User: I have a patch on a target enzyme that mixes greasy and charged groups: phenylalanines and small alanines sit beside acids, a lysine and a histidine. A binder has to cover the greasy part without stranding the charges. The target is gluconokinase from Gammaproteobacteria, which phosphorylates gluconate, and the binder is a 64-residue minibinder.

Target sequence: MVIIVMGISGAGKTATGSALAHAVGWTFLEGDNYHPPGNIEKMRHGQSLNDADRAPWLERLRILIAEQLEQDKDTILACSALQHEYRQLLQVNADHVRFIFLKGDFDLIHRRLKKRHGHFMTAGLLASQFEALEPPRDAFTLNIAEPVVSLVAKIRQQFDI

Starting binder sequence: NKRENFFKIKNIIMKGLDENEKFDEDTAAELYKLYIEGKKEEFLKIFKKYFGEKDYEIVKKLLQ

This is the structural model for those sequences.
Amino acid sequence: MVIIVMGISGAGKTATGSALAHAVGWTFLEGDNYHPPGNIEKMRHGQSLNDADRAPWLERLRILIAEQLEQDKDTILACSALQHEYRQLLQVNADHVRFIFLKGDFDLIHRRLKKRHGHFMTAGLLASQFEALEPPRDAFTLNIAEPVVSLVAKIRQQFDI
Amino acid sequence: NKRENFFKIKNIIMKGLDENEKFDEDTAAELYKLYIEGKKEEFLKIFKKYFGEKDYEIVKKLLQ
């Protein structure tokens, strides 16, 4: 099974995803590690990625998810997956690819980003992500105001893992 | 379209951060929050304190 932990940057996908993977003994994969070099340079310069930039990255993740399922390798993947079209591409198997949505208010996520990265450009970039977000219909939705340990416990109960 | 309108508003806010010493990142963050929450009247009330009437009328139209 592959569980994709999705949400806006600063929602805690890596923190919750890695803690979950550790608790259940699964592989943890950071989706941002699979960007082509051109995307990495854009993100380093504070530039937004467009659909053409994301296409090869999403295809790489789709292949990666398919490889995990073929190897019977239980995996937690952190990926923003903000649009329905992206989630459809990543869901290579409807029964064995599942989504967790880490949901948070603008204020909460902004405060967390300020603590880590300071004020510069984070509010405008955050607003762009909220504008791009298409809330999932079929994900297990969790509120990021809860502690990571509580989120992990709820995920384990939901998926019987 | 809605995404085009958002980018136009964002460009105006970013220009204000560069050009108006009294308009800071905390005020911009409040404007972005009010935009995302759909609080159009509150957005415009704060916006007009820092931006000229031309930008105000542009943004007022974009929020409709």

How should I treat your answers?

Model: As predictions. The structures and the binding effects are all computed, none measured, so whether any of these designs really binds is unknown. Each round changes the working design, which is replaced only if the variant is predicted to bind better.

User: Should I expect Y32→K + A29→L + Y35→H to boost binding?

Model: No, expect a large predicted decline; the working design stays. All three binder residues are on helix 2. Y32 lies against the target's F106, A123, G124 and A127, while A29 and Y35 make only light contacts. The model can't place the variant confidently, so its new contacts are unknown. A likely factor is that lysine puts a charge where an aromatic ring met a mostly greasy surface.

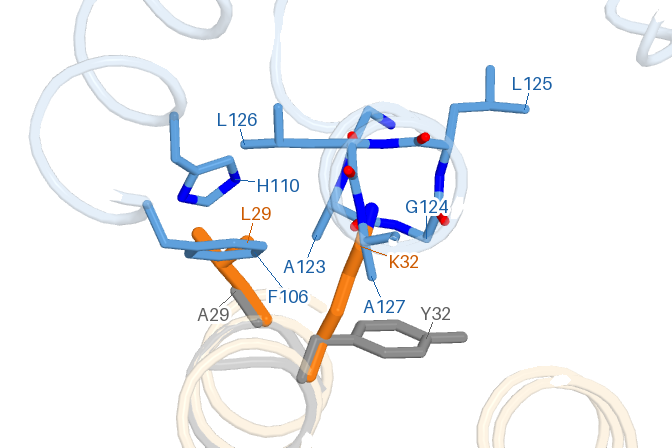
Binder mutations Y32→K and A29→L, laid onto the earlier pose, near target F106, H110, A123 and A127; old side chains are gray, new ones orange, target residues blue. Each close-up shows one of several predicted models, with close polar atoms joined by dashes; the text follows the consensus of the predictions, so the two can differ.

User: So if I introduce K2→A + R3→K + F6→A, does binding go down?

Model: Yes, it is predicted to drop sharply, and none of the three is kept. On helix 1, F6 covers the target's A127, S128 and E131. K2 also rests on E131, and R3 grazes it. No reliable placement emerges for the variant. Alanine at 6 removes a whole ring, which probably costs greasy contact, though the loss can't be pinned on one mutation.

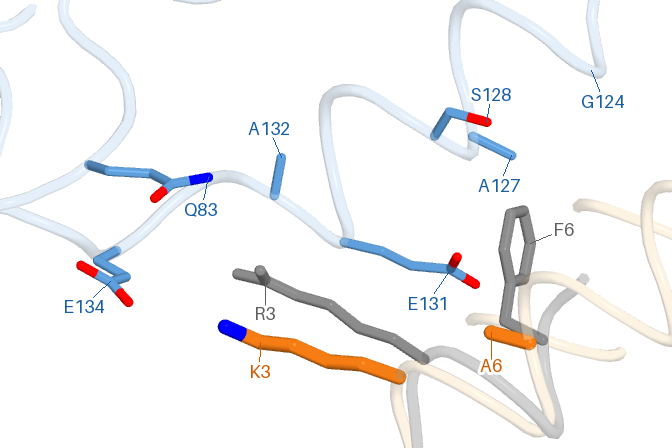
Binder mutations F6→A and R3→K near target Q83, A127, S128 and E131.

User: Should Y32→A + I36→M go into the affinity-maturation round?

Model: No; together they seem to undermine predicted binding badly, so the working design is unchanged. Y32 has the four contacts already described, and I36, one turn further along helix 2, sits on the target's F106, A127 and F130. The variant's pose is too uncertain to read. Alanine is much smaller than tyrosine, so lost coverage is a fair inference, but methionine's share is unknown.

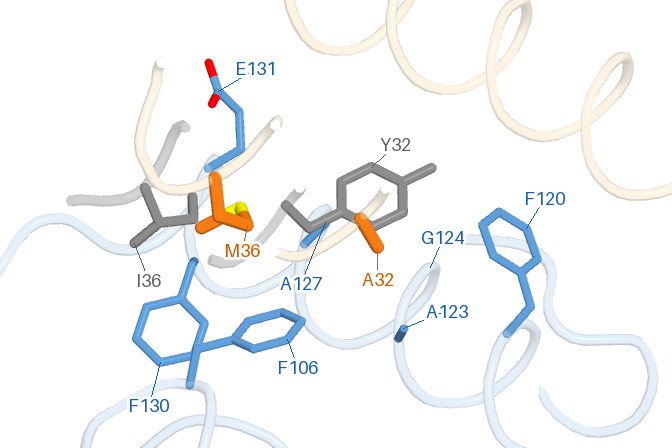
Binder mutations Y32→A and I36→M near target F106, A123, A127 and F130.

User: Should I expect Y32→E + Y35→F to boost binding?

Model: No, a steep decline is predicted, and neither mutation is carried forward. Y32 gives up its ring for an acid, while Y35, which only grazes the target's E131, loses a hydroxyl. Again the model settles on no trustworthy arrangement. A negative charge probably suits the surface around F106 and A127 poorly; what Y35→F does by itself remains open.

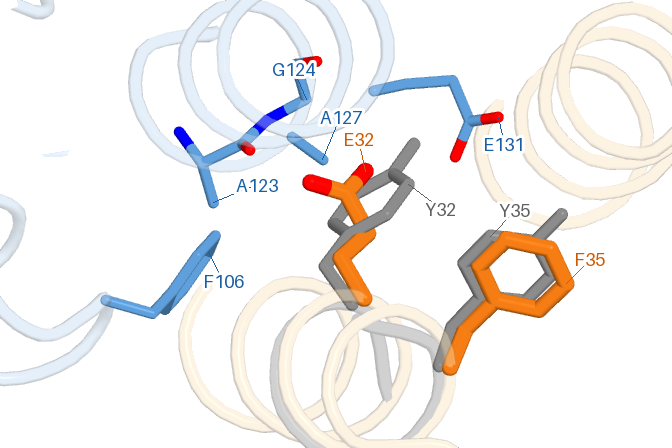
Binder mutations Y32→E and Y35→F, laid onto the earlier pose, near target F106, A123, G124, A127 and E131.

User: So if I introduce E25→L + K33→Y + I36→E, does binding go down?

Model: Yes, by a large margin in the prediction, and the working design stands. All three are on helix 2. K33 pairs its positive charge with the target's D107 and also touches F106; I36 covers F106, A127 and F130; E25 has no steady contact. The variant can't be docked with confidence. Tyrosine can't replace lysine's charge opposite D107, which may contribute, but I36→E also puts an acid on a greasy patch.

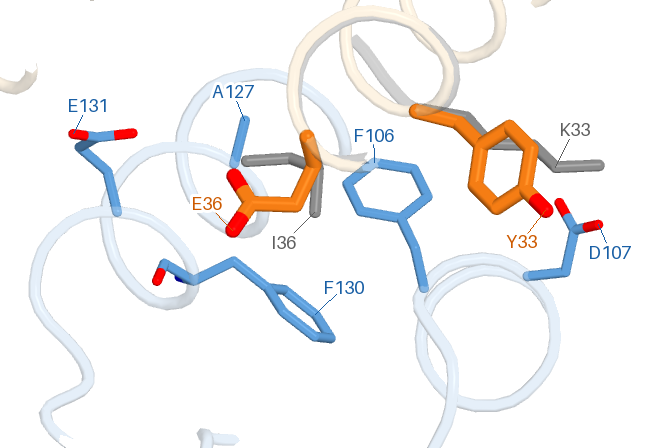
Binder mutations I36→E and K33→Y, laid onto the earlier pose, near target F106, D107, A127 and F130.

User: Should K2→L + R3→Y + F7→L go into the affinity-maturation round?

Model: No; predicted binding is plainly worse, though not drastically, and the working design is kept. This variant does have a readable pose. On helix 1, L2 loses K2's contact with the target's E131, Y3 gains one there, and L7 loses F7's light touch on S128. Binder Y35 and I36 also pick up E131. Contact alone therefore doesn't explain the drop; losing two positive charges near an acid may.

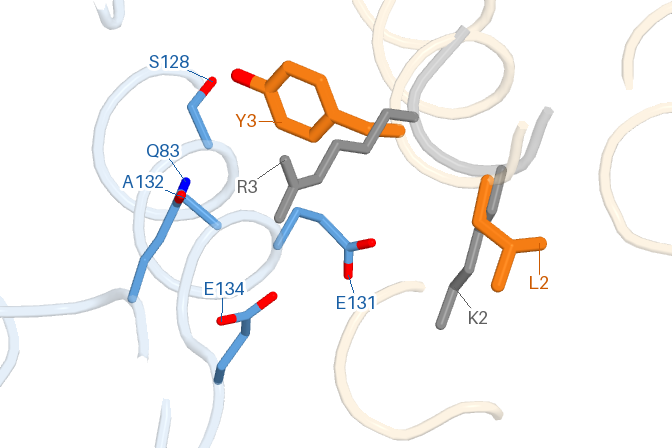
Binder mutations R3→Y and K2→L near target Q83, S128, E131 and A132.

User: Should I expect R3→F + F6→Y + F7→Y to boost binding?

Model: No, expect a large predicted decline; all three are dropped. F6 is the main contact here, covering the target's A127, S128 and E131, while R3 and F7 touch only lightly. The variant's position is unresolved. F6→Y keeps the ring but adds a polar hydroxyl, which may fit poorly beside A127. R3→F also removes a positive charge near E131, so the cause stays shared.

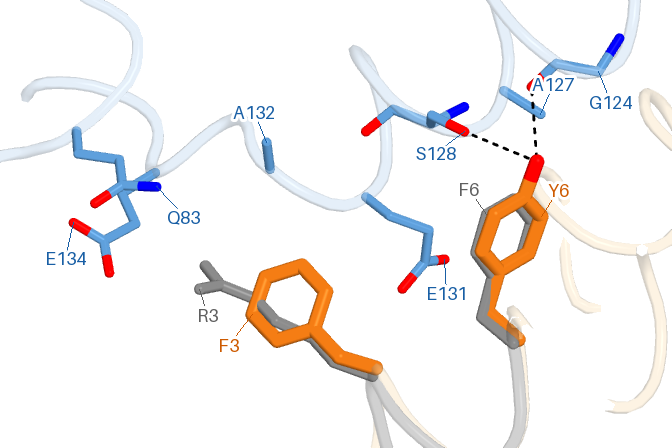
Binder mutations F6→Y and R3→F near target Q83, A127, S128 and E131.

User: So if I introduce K2→R + Y32→F + I36→F, does binding go down?

Model: No, it is predicted to go up, a plain gain, and all three join the working design. F32 keeps all four of Y32's contacts without the hydroxyl. F36 keeps I36's contacts with the target's F106, A127 and F130 and adds E131. R2 loses K2's steady contact with E131, and K33 loses F106, but M14 gains G124 and A29 gains H110. The larger greasy side chain at 36 probably helps, though the mutations weren't separated.

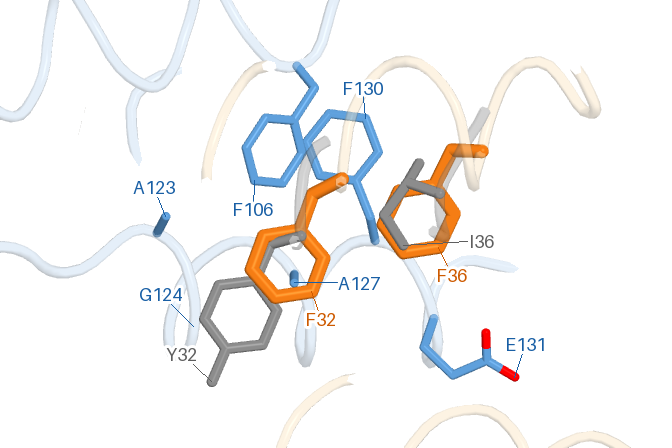
Binder mutations Y32→F and I36→F near target F106, A123, G124, A127, F130 and E131.

User: Should R3→K + F7→E + E25→F go into the affinity-maturation round?

Model: No; they seem to undermine predicted binding severely, and the working design holds. In it, E25 now touches the target's A123 and hydrogen-bonds to that residue's backbone. R3 and F7 make only slight contacts with E131 and S128. The model offers no dependable pose for the variant. Phenylalanine's side chain can't make E25's hydrogen bond, a plausible part of the loss.

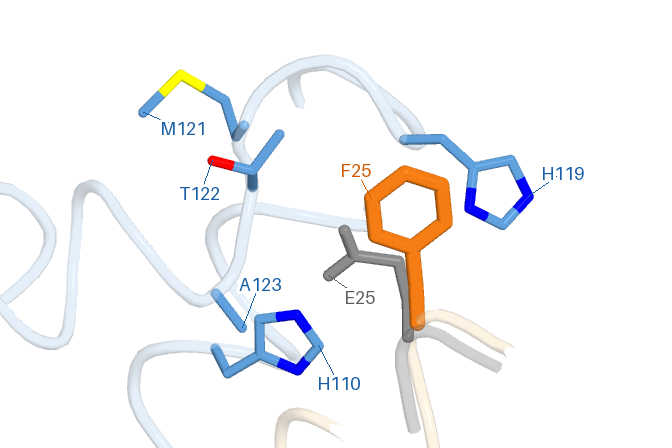
Binder mutation E25→F near target H110, T122 and A123.

User: Should I expect F6→V + F36→M to boost binding?

Model: No, a large decline is predicted, and both phenylalanines stay. F6 covers the target's A127, S128 and E131; F36 covers F106, A127, F130 and E131. Where the variant would sit is unclear. Both changes remove an aromatic ring from a greasy contact, so reduced coverage is the likeliest reason, but the two effects can't be divided.

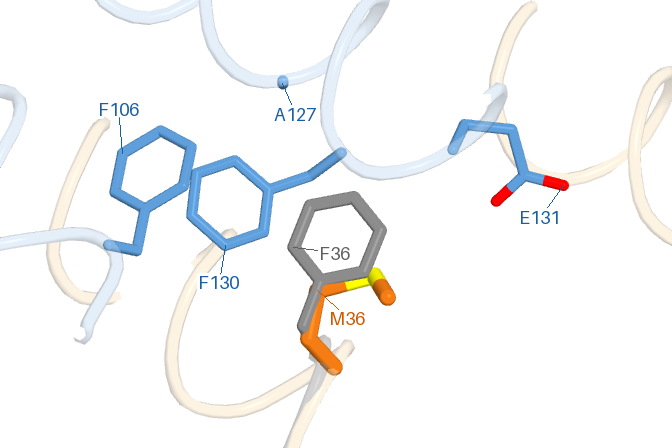
Binder mutation F36→M, laid onto the earlier pose, near target F106, A127, F130 and E131.

User: So if I introduce F7→L + E25→L + F36→P, does binding go down?

Model: Yes, a severe drop is predicted, with nothing carried forward. F36 has the broadest contact of the three, E25 holds the target's A123 through its backbone, and F7 only brushes S128. The variant gets no confident placement. Proline disrupts helices, and position 36 is within helix 2, so the binder's own shape may suffer as well as its contacts.

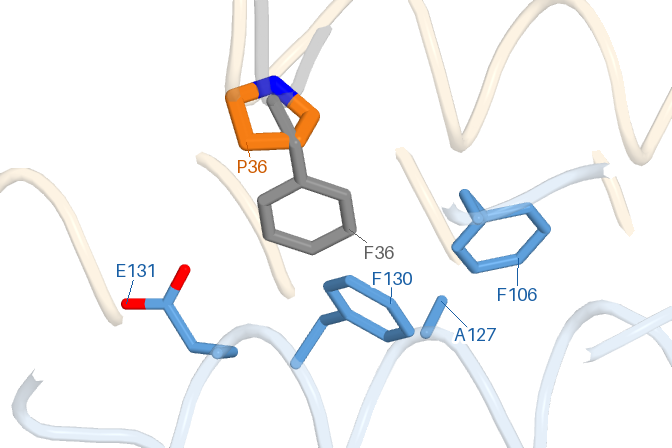
Binder mutation F36→P, laid onto the earlier pose, near target F106, A127, F130 and E131.

User: Should E25→Y + F32→Y + K33→R go into the affinity-maturation round?

Model: No; predicted binding falls heavily, and the working design is retained. E25 bonds to the target's A123 backbone, F32 covers F106, A123, G124 and A127, and K33 pairs with D107. The variant's contacts can't be read. K33→R keeps the positive charge, so charge loss there isn't the answer; swapping E25's acid for a bulky ring is one candidate.

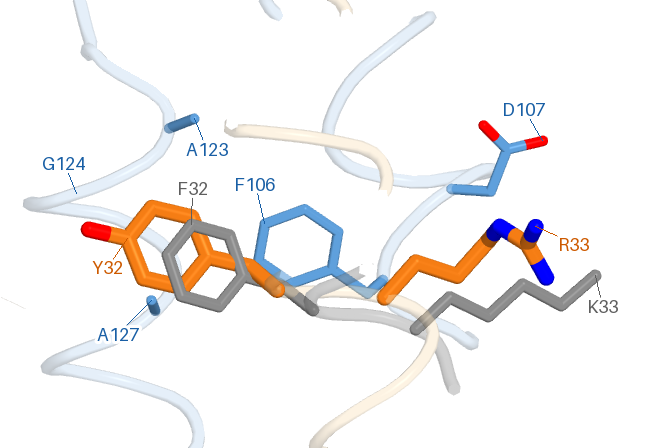
Binder mutations F32→Y and K33→R near target F106, D107, A123, G124 and A127.

User: Should I expect K10→H + E25→D to boost binding?

Model: Yes, a plain boost is predicted, and both enter the working design. D25 keeps E25's contact and hydrogen bond with the target's A123 and adds a hydrogen bond to H110. On helix 1, H10 gives up K10's hydrogen bond to S128 but still touches G124 and now bonds to its backbone. K33 regains F106. The shorter acid seems to suit this spot, though H10 may share the credit.

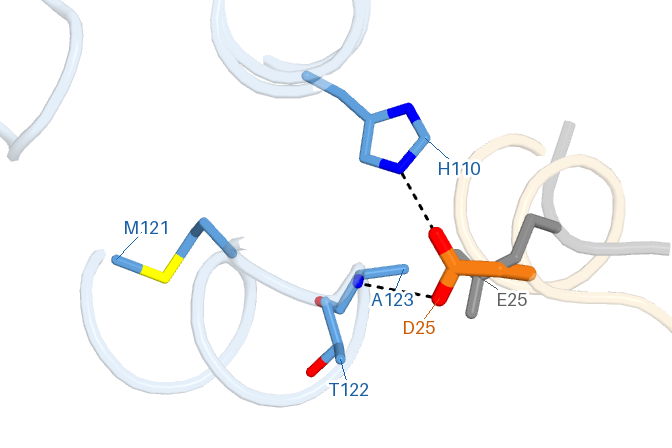
Binder mutation E25→D near target H110, T122 and A123.

User: So if I introduce D25→E + A29→G + F32→Y, does binding go down?

Model: Yes, it is predicted to drop plainly, so D25, A29 and F32 remain. E25 touches the target's T122 and keeps the A123 backbone bond but loses H110. G29 loses A29's firm contact with H110. Y32 matches F32's four contacts, so any cost there isn't visible in them. Elsewhere, H10 loses its G124 backbone bond, K33 loses F106 and F36 loses E131. The missing H110 bond is one likely contributor.

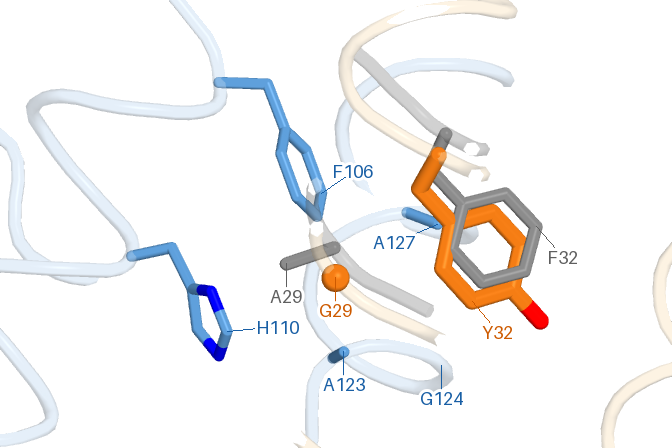
Binder mutations F32→Y and A29→G near target F106, H110, A123, G124 and A127.

User: Should R3→K + H10→N + L17→V go into the affinity-maturation round?

Model: Yes; together they seem to boost predicted binding plainly, and all three are adopted. N10 keeps H10's contact and backbone bond at the target's G124 and adds a hydrogen bond to S128. K3 still only grazes E131, and position 17 has no steady contact before or after. K33 loses F106 again. The small polar side chain at 10 is the likeliest source of the gain, though it wasn't tested alone.

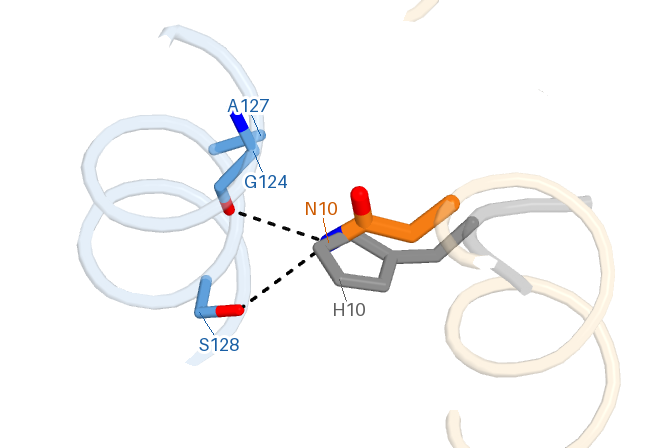
Binder mutation H10→N near target G124, A127 and S128.

User: Should I expect D25→Y + A28→L to boost binding?

Model: No, expect a large predicted decline; the working design keeps D25 and A28. D25 bonds to the target's H110 and to the A123 backbone, and touches T122 and A123. A28 grazes A123. No pose can be trusted for the variant. Tyrosine replaces a compact acid with a bulky neutral ring, a probable cause, while leucine adds bulk of its own at 28.

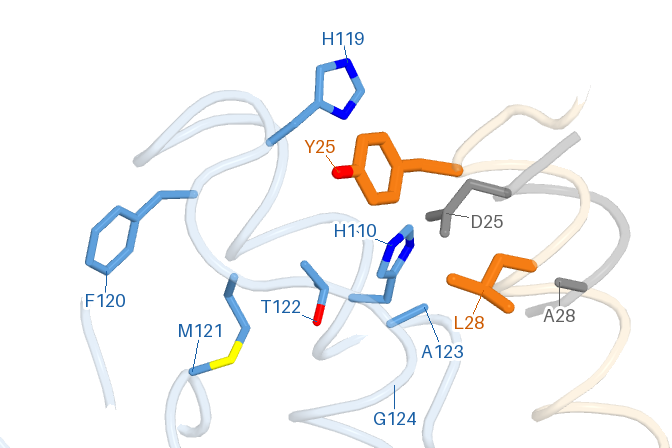
Binder mutations D25→Y and A28→L near target H110, T122, A123 and G124.

User: So which design comes out best overall?

Model: The working design as it now stands: the start plus K2→R, R3→K, K10→N, L17→V, E25→D, Y32→F and I36→F. It is predicted to bind far better than the start, with a confident modelled interface.

Final binder sequence: NRKENFFKINNIIMKGVDENEKFDDDTAAELFKLYFEGKKEEFLKIFKKYFGEKDYEIVKKLLQ

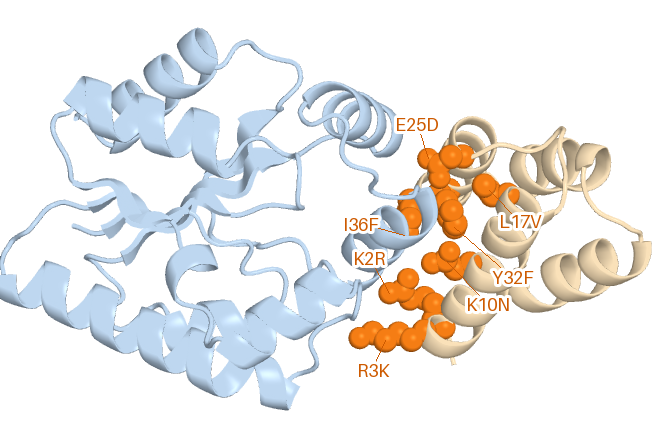
The whole final complex, with the target pale blue, the binder pale orange and the side chains that differ from the start as orange spheres.

User: What does this target want from a binder?

Model: The predictions favor aromatic, greasy side chains at binder positions 6, 32 and 36, facing the target's F106, A127 and their neighbors. Phenylalanine is the best choice seen at each. Charged or small replacements at 32 fell in every round, as did valine, alanine and tyrosine at 6, and methionine, glutamate and proline at 36. Tyrosine at 32 works in the start, but returning to it never accompanied a gain.

Around that core, they favor polar groups that match their partners. Position 25 wants a short acid, aspartate, for H110 and the A123 backbone; avoid bulky or greasy groups there. Position 10 suits asparagine, for G124 and S128. Keep a positive charge at 2, where R2 forms a salt bridge with E131 in the final model, and lysine at 33 opposite D107. D26 pairs with K114 throughout and was never varied.

Position 3 tolerates lysine: R3→K appears in two losing rounds but also in a winning one. Changes at 7, 28, 29 and 35 always came with losses, but never alone, so leaving them as they are is caution, not a proven rule. Most rounds combined mutations, so single changes are the natural next test.